The starting design is an antibody Fv modelled against a bacterial peptide methionine sulfoxide reductase. Its heavy chain sits mainly on an acidic, glycine-containing stretch of the target, while its light chain lies along a strand and reaches the end of the target chain.

Target sequence: MVDRVPEGWTVVAYEGRSYGLTRTTRVHGQSISISAEELGGDDLISANVYRTRKAEHLRPCEVSEAKVLAFLRGWTPA

Starting design: VH: QVQLVQSGAEVKKPGASVKVSCKAFGYTFITDIIHWVRQAPGQGLEWVGWINPRSGRTNYAQKFQGRVTMTRDTSISTAYMELSRLRSDDTAVYYCARFLVKDLAFDIWGQGTMVTVSS VL: DIQMTQSPSSVSASVGDRVTIACRASESVTRLVNWYQQRPGKAPQLLIYAASNLQSGVPSRFSGSGSGTDFTLTINSLQPEDFATYYCQQILMAPLTFGGGTKLEIK

This is the structural model for those sequences.
């Protein structure tokens, strides 16, 4: 899910709107910050992702886990 | 009319800083992204970075990271780009441009600000 | 970073000629390529967005095409005001890189 998110800032589409999708990977690869900001609007999806050998652990920032997962599944290339 | 109006030309010595302003007219400043692009004399266009006026978030090209700061003042519909530790190869025209979200394009450009760095 | 390679770097042509300018991205940029015209001493002006959409006010003699990595700008029946430098730009991901430019000169 997170693996398909490009490092750095990318323009993507989600539910008919454009978002700036940012991925920042820390040096050791275990912590990833994801931020998606609606371009020209107020929507913001933000979360940290922590990786273990078995799973990715999602830590939403002021948004529901369901909203973050829906975005991560549903965004497409612009 | 929609336009971006930039501050006047600057002459600076190496090691100094410059702050260029970009004032928006004729549209709601926080609805679209402001990008900065520079052009050295006789050269092509080089992307410097963006600021989202709504959030204040920024993204800079890696070659400028640590030397560029982009800010805005929404009360006066103005974006700023500050470049520090200037070198002679920073001599360029600096443009601000509106990234129109609807079209994903730089549809309105400022007139450009010449920054000359010389001893 | 996505590199945009623009060709030719310059072209001499006459009023009435047809000119095609190519731009190649180092990796797919979908249709997220814009084209700009820059006259000497002036800011760039948008011509084409999303590979093929004409910006409002741009004459129909300009057209764009392409998807993925290969893009073209075509000017049918050149006019005197078309002698300028042309740039492609990808806007898929930062840094939002430009092609090196194509200078179109009157013969």
């Amino acid at each position: 899910m997170v693996d398909r998110v490009p490092e750095g800032w990318t323009v993507v589409a989600y539910e008919g709107r454009s978002y700036g999708l940012t991925r920042t990977t820390r040096v050791h690869g275990q912590s990833i910050s994801i931020s998606a900001e609606e371009l020209g609007g107020d929507d913001l999806i933000s979360a940290n992702v922590y990786r273990t050998r078995k799973a990715e652990h999602l830590r939403p920032c002021e948004v529901s886990e369901a909203k973050v997962l829906a975005f991560l599944r549903g965004w497409t290339p612009a | 009319q929609v336009q971006l109006v930039q501050s006047g030309a600057e002459v600076k010595k190496p090691g100094a800083s410059v702050k260029v302003s970009c004032k928006a007219f004729g549209y709601t400043f926080i609805t679209d992204i402001i990008h900065w692009v520079r052009q050295a004399p006789g050269q092509g266009l080089e992307w410097v970075g963006w600021i989202n006026p709504r959030s204040g978030r920024t993204n800079y090209a890696q070659k400028f990271q640590g030397r560029v700061t982009m800010t805005r003042d929404t009360s006066i519909s103005t974006a700023y780009m500050e470049l520090s530790r200037l070198r002679s190869d920073d001599t360029a025209v600096y443009y601000c441009a509106r990234f129109l979200v609807k079209d994903l394009a730089f549809d309105i450009w400022g007139q450009g600000t010449m920054v000359t760095v010389s001893s | 970073d996505i590199q945009m390679t623009q060709s030719p770097s310059s072209v001499s042509a006459s009023v009435g000629d047809r000119v095609t300018i190519a731009c190649r991205a180092s990796e797919s940029v979908t249709r997220l390529v814009n084209w700009y015209q820059q006259r000497p001493g002036k800011a760039p002006q948008l011509l084409i967005y999303a590979a093929s959409n004409l910006q409002s006010g741009v004459p129909s003699r300009f057209s764009g095409s392409g998807s993925g990595t290969d893009f073209t700008l075509t000017i049918n029946s050149l006019q005197p005001e078309d002698f300028a430098t042309y740039y492609c730009q990808q806007i898929l991901m930062a840094p939002l890189t430009f092609g090196g430019g194509t200078k179109l000169e009157i013969k």

Binder residues carry H: or L: for the heavy or light chain, target residues have no prefix, and numbering is sequential along each chain. Every structure and outcome here is computed, with no experiment to confirm it.

In CDR-H2, H:R54 and H:R57 form salt bridges with D42 and E37 respectively, H:N52 and H:S55 hydrogen-bond to E37, and H:W50 rests on W9. H:I33 and H:V101 lie against L39, and H:L104 against V11. CDR-L3 pairs its backbone with W9 and V11, while CDR-L1 meets A78. Each candidate is compared with the template, the best design so far.

## H:V101I

Is it true that H:V101I would impair recognition of the target? Yes, recognition is predicted to suffer. Valine and isoleucine both lie against L39 from this CDR-H3 position, so the contacts do not explain the loss. The extra methyl group may crowd a snug fit.

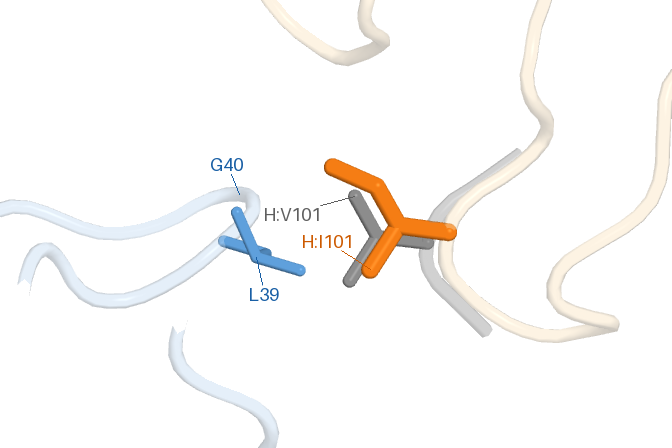
H:V101I beside L39 and G40, with the old side chain gray, the new one orange and target residues blue. Each close-up shows one of several predicted models, with close polar atoms joined by dashes; the text follows the consensus of the predictions, so the two can differ.

## L:T30M

Does the antibody bind better with L:T30M? No, predicted binding is worse. Threonine hydrogen-bonds to the backbone of A78, whereas methionine has no hydroxyl and only grazes that residue. A new contact between H:V101 and G40 apparently does not compensate.

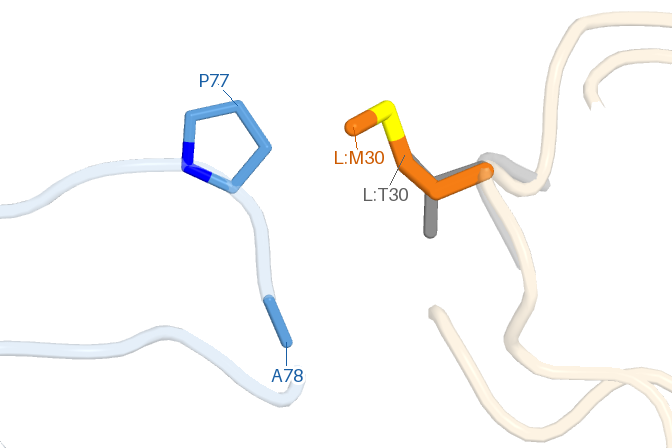
L:T30M near target residues P77 and A78.

## H:R54Y with H:F99S

Is H:R54Y with H:F99S an upgrade over the template? No, it is a large predicted downgrade. In the template, H:R54 pairs with D42 and hydrogen-bonds to the backbone of G40 and G41, while H:F99 in CDR-H3 brushes L39. The candidate cannot be placed reliably on the target. Losing arginine's charge is a plausible cause, but the mutations' effects cannot be separated.

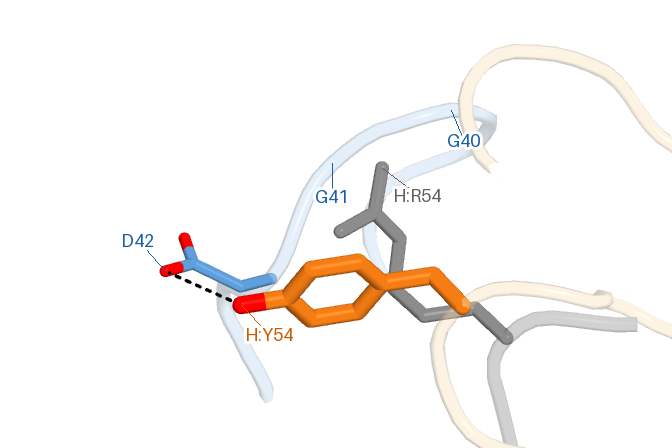
H:R54Y beside target residues G40, G41 and D42.

## L:L32D with L:A94I

How about L:L32D with L:A94I, good or bad for binding? Bad, as modelled binding drops sharply. L:L32 normally rests on A78, and L:A94 sits against W9, bonded backbone to backbone. No dependable arrangement emerges for the candidate. A charge beside A78 or a branched side chain beside W9 could each be responsible.

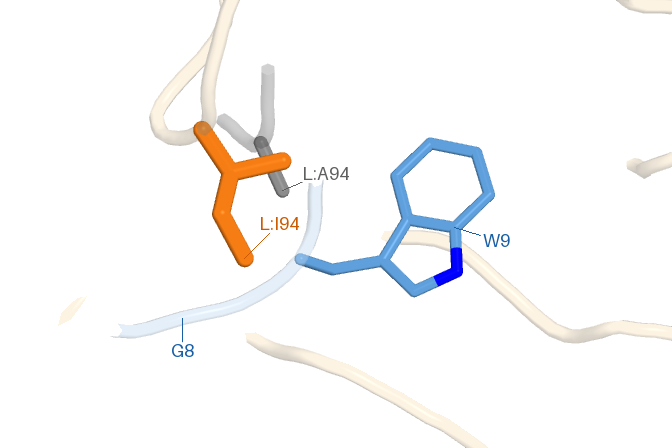
L:A94I near target residues G8 and W9.

## H:R57Y

Does H:R57Y undermine what the template does well? Yes, it weakens predicted binding. Arginine lies along E37 and forms a salt bridge with it, while tyrosine makes only glancing contact. This acidic spot appears to prefer a positive partner to a neutral ring.

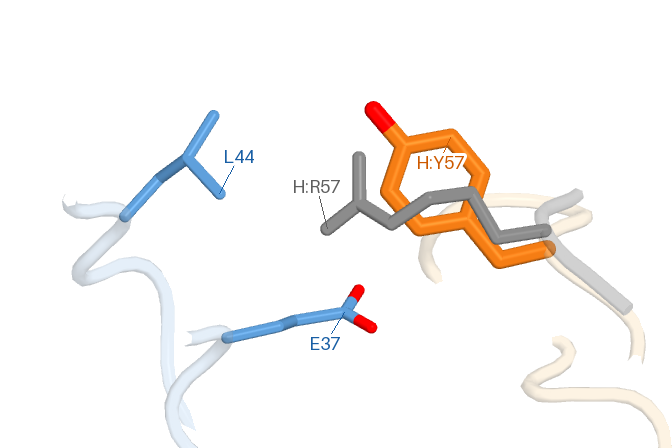
H:R57Y with target residues E37 and L44.

## H:S55F

Would H:S55F improve, impair or maintain binding? It is expected to maintain it. Serine's hydrogen bond to E37 gives way to a ring lying against E37, D42 and L44, and H:R54 loses its bond to the G40 backbone. Added packing may offset the lost polar contacts. The starting design remains the template.

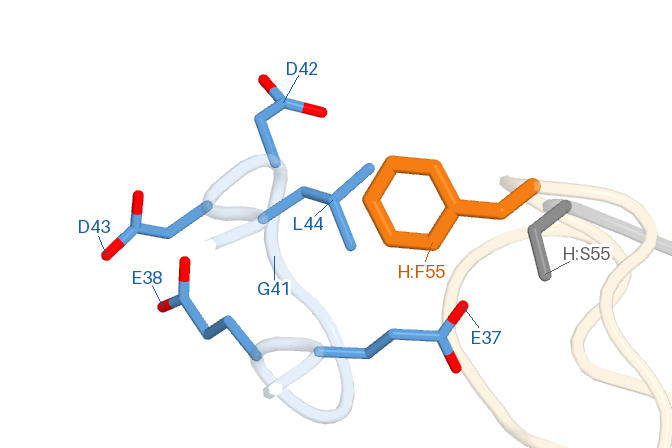
H:S55F among target residues including E37, D42 and L44.

## L:I91V

Is it true that L:I91V would impair recognition? No, recognition is predicted to improve, and this candidate becomes the template. Either residue only skims V11, so direct contacts do not account for the gain. A smaller nonpolar side chain might help CDR-L3 settle against the target strand.

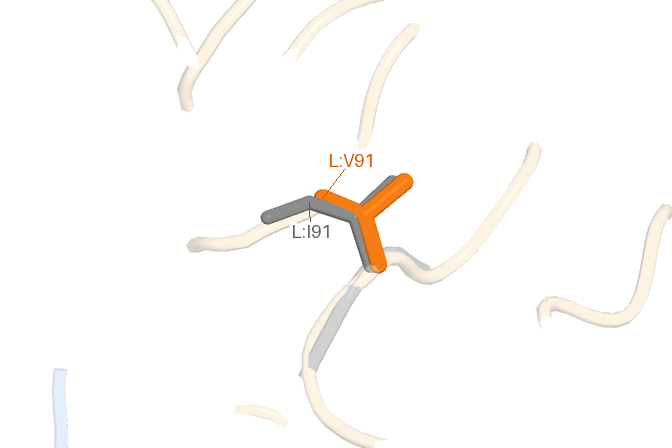
L:I91V, with no target residue near enough to be drawn.

## L:L92D

Does the antibody bind better with L:L92D? No, predicted binding is far worse. Leucine covers T10 while its backbone hydrogen-bonds with V11. With aspartate, the antibody's placement becomes uncertain. A short, charged side chain is probably costly to pull out of water at this close-fitting strand.

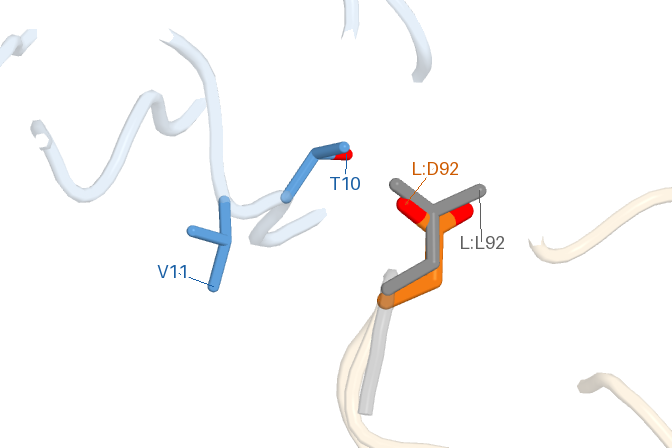
L:L92D beside target residues T10 and V11.

## H:I33T with L:L96R

Is H:I33T with L:L96R an upgrade? No, it is computed to be a severe downgrade. In the template, H:I33 touches L39 and L:L96 touches W9, but the candidate has no trustworthy bound structure. Threonine offers less nonpolar surface and arginine brings bulk and charge, so either could disturb this hydrophobic patch.

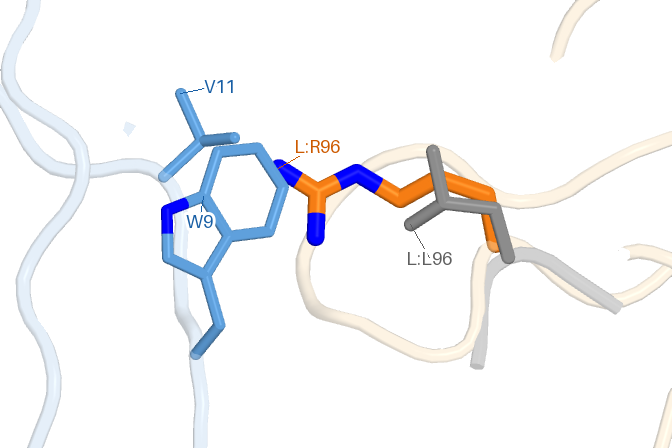
L:L96R near W9 and V11, with the candidate laid onto the template's pose.

## H:I33L

What about H:I33L, good or bad for binding? Good, as predicted affinity rises, and the mutation joins L:I91V in the template. Leucine keeps this CDR-H1 position against L39 and also reaches W9. Meanwhile H:R57 gains contact with L44 and loses a hydrogen bond to S35. Moving the side chain's branch point may give a better fit while preserving its nonpolar character.

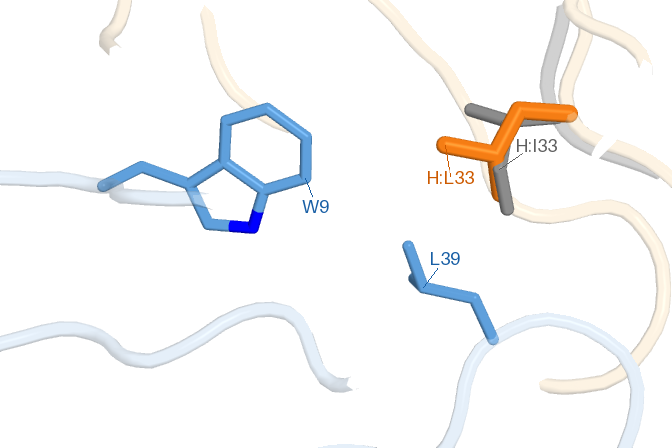
H:I33L with target residues W9 and L39.

## L:L92Y

Does L:L92Y undermine the template's hold on the target? Yes, the modelled hold is weaker. Tyrosine preserves both leucine's contact with T10 and its backbone bond with V11, leaving the loss unexplained by contacts. Taken with the aspartate result, this suggests a preference for a medium-sized aliphatic side chain.

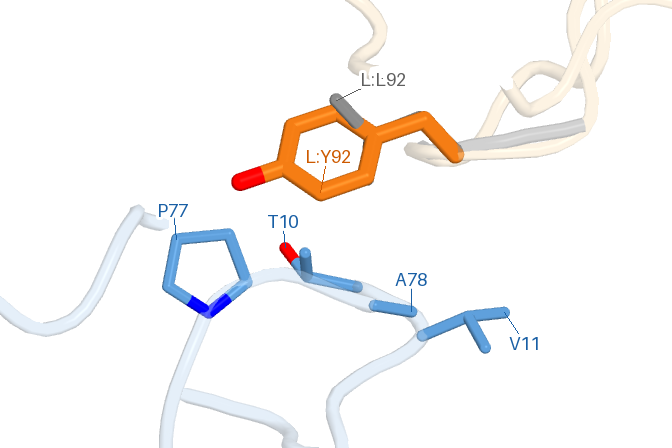
L:L92Y near target residues T10, V11, P77 and A78.

## H:R54P

Would H:R54P improve, impair or maintain binding? It is expected to impair it. Proline sits against G40 and G41 but cannot supply arginine's hydrogen bonds to them or its salt bridge with D42.

H:N52 picks up bonds to the backbone of E38, G40 and G41, but H:L33 loses contact with W9, H:R57 with L44, and L:M93 with P6. The new bonds seem insufficient to replace the lost charge and packing.

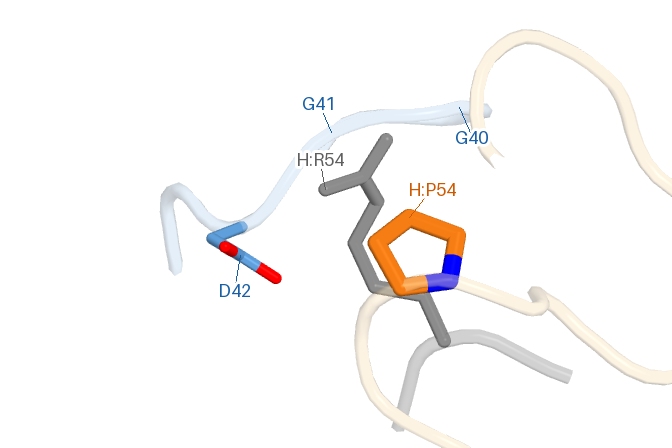
H:R54P beside target residues G40, G41 and D42.

## L:L32W

Is it true that L:L32W would impair recognition? Yes, predicted recognition is greatly impaired. Tryptophan rests on A78 as leucine does and even adds a hydrogen bond to its backbone, while H:R57 trades its L44 contact for a bond to S35. These changes do not explain so large a loss, though the ring may be too bulky here.

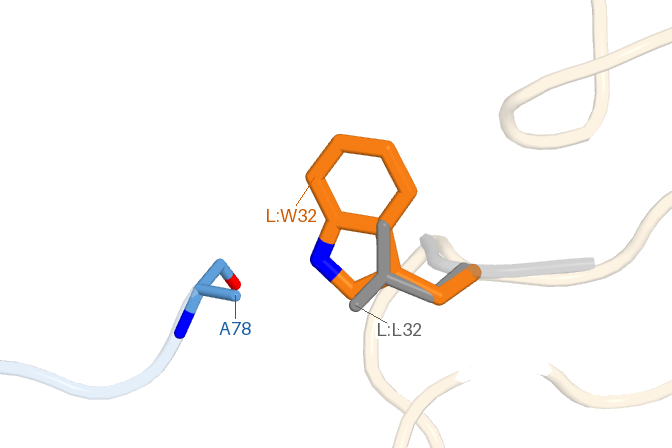
L:L32W next to target residue A78.

## L:V91K

Does the antibody bind better with L:V91K? No, computed binding is much worse. Lysine, like valine, hardly reaches V11. However, L:T30 loses its hydrogen bond to A78, and H:R57 again exchanges L44 for S35. A long, charged side chain may unsettle the light-chain loops from behind the contact surface.

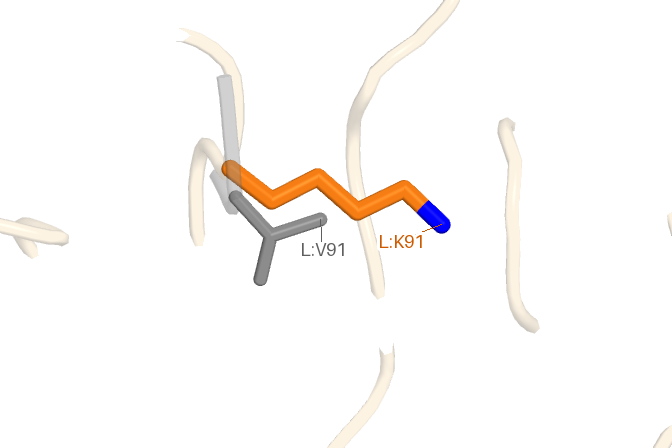
L:V91K, with no target residue near enough to be drawn.

## H:T31N with L:L96S

Is H:T31N with L:L96S an upgrade? Yes, it is a predicted upgrade, and both mutations enter the template. Asparagine in CDR-H1 brushes G40 just as threonine does. Serine in CDR-L3 gives up leucine's now marginal contact with W9, and L:M93 loses contact with P6. Nothing in these contacts explains the gain, and neither mutation can take the credit alone.

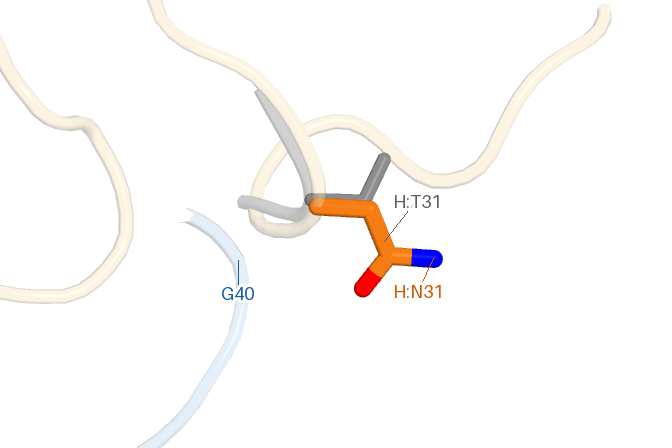
H:T31N near target residue G40.

## H:R54Y with L:L92N

How about H:R54Y with L:L92N, good or bad for binding? Bad, as predicted binding falls steeply, so the template stands. Tyrosine lies against G41 and D42 but lacks arginine's salt bridge and its bond to G40. Asparagine keeps the backbone bond with V11 but loses leucine's contact with T10, and L:M93 comes away from T10 too. Both mutations may contribute, since other single changes at each position also fare poorly.

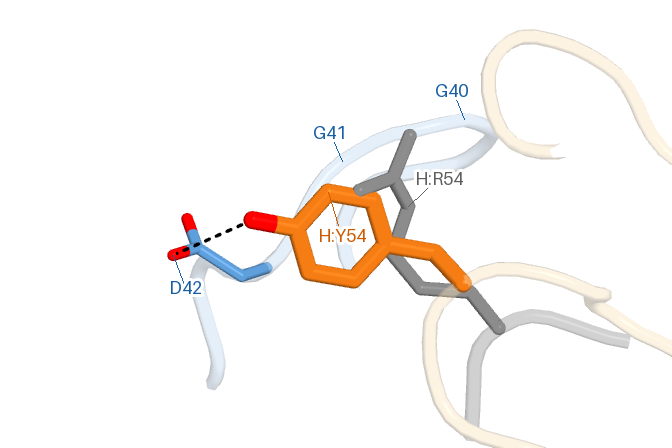
H:R54Y with target residues G40, G41 and D42.

## What does this target want from a binder?

The best design carries H:T31N, H:I33L, L:I91V and L:L96S. It is predicted to bind far better than the starting design, and its interface is modelled with confidence.

Final design: VH: QVQLVQSGAEVKKPGASVKVSCKAFGYTFINDLIHWVRQAPGQGLEWVGWINPRSGRTNYAQKFQGRVTMTRDTSISTAYMELSRLRSDDTAVYYCARFLVKDLAFDIWGQGTMVTVSS VL: DIQMTQSPSSVSASVGDRVTIACRASESVTRLVNWYQQRPGKAPQLLIYAASNLQSGVPSRFSGSGSGTDFTLTINSLQPEDFATYYCQQVLMAPSTFGGGTKLEIK

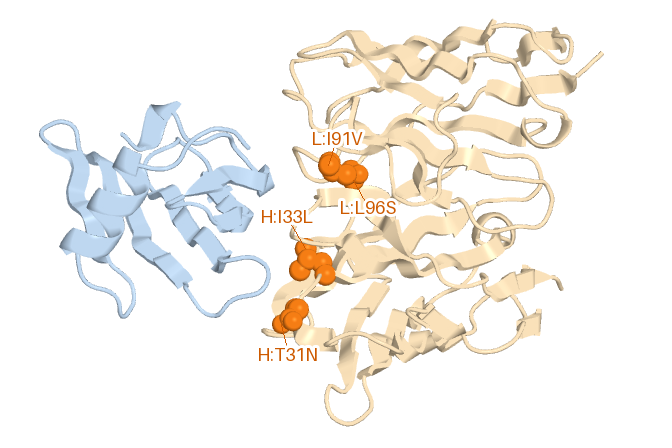
The final complex, with the target pale blue, the binder pale orange and side chains that differ from the start as orange spheres.

At the acidic stretch, the predictions favor positive, hydrogen-bonding side chains: H:R54 facing D42 and the G40 backbone, and H:R57 facing E37. H:N52 and H:S55 also bond to E37, although phenylalanine serves about as well as that serine.

Around W9, V11 and L39, they favor closely fitted nonpolar residues. H:W50 meets W9, H:L104 meets V11, and H:L33 and H:V101 meet L39. The contact between H:L33 and W9 does not persist in the final model, so it may not be why leucine helps.

Along the strand, the favored design keeps L:L92 and L:A94 paired with the backbone of V11 and W9, with L:L92 and L:M93 covering T10. At A78, it keeps the small hydrogen-bonding L:T30 and the moderately sized, nonpolar L:L32. At the fringe, the predictions favor a small nonpolar L:V91, and H:N31 together with L:S96.

They argue against removing either CDR-H2 arginine, putting aspartate in place of L:L92 or lysine in place of L:V91, and enlarging H:V101, L:T30, L:L32 or L:L92, even when the larger residue keeps or adds a contact.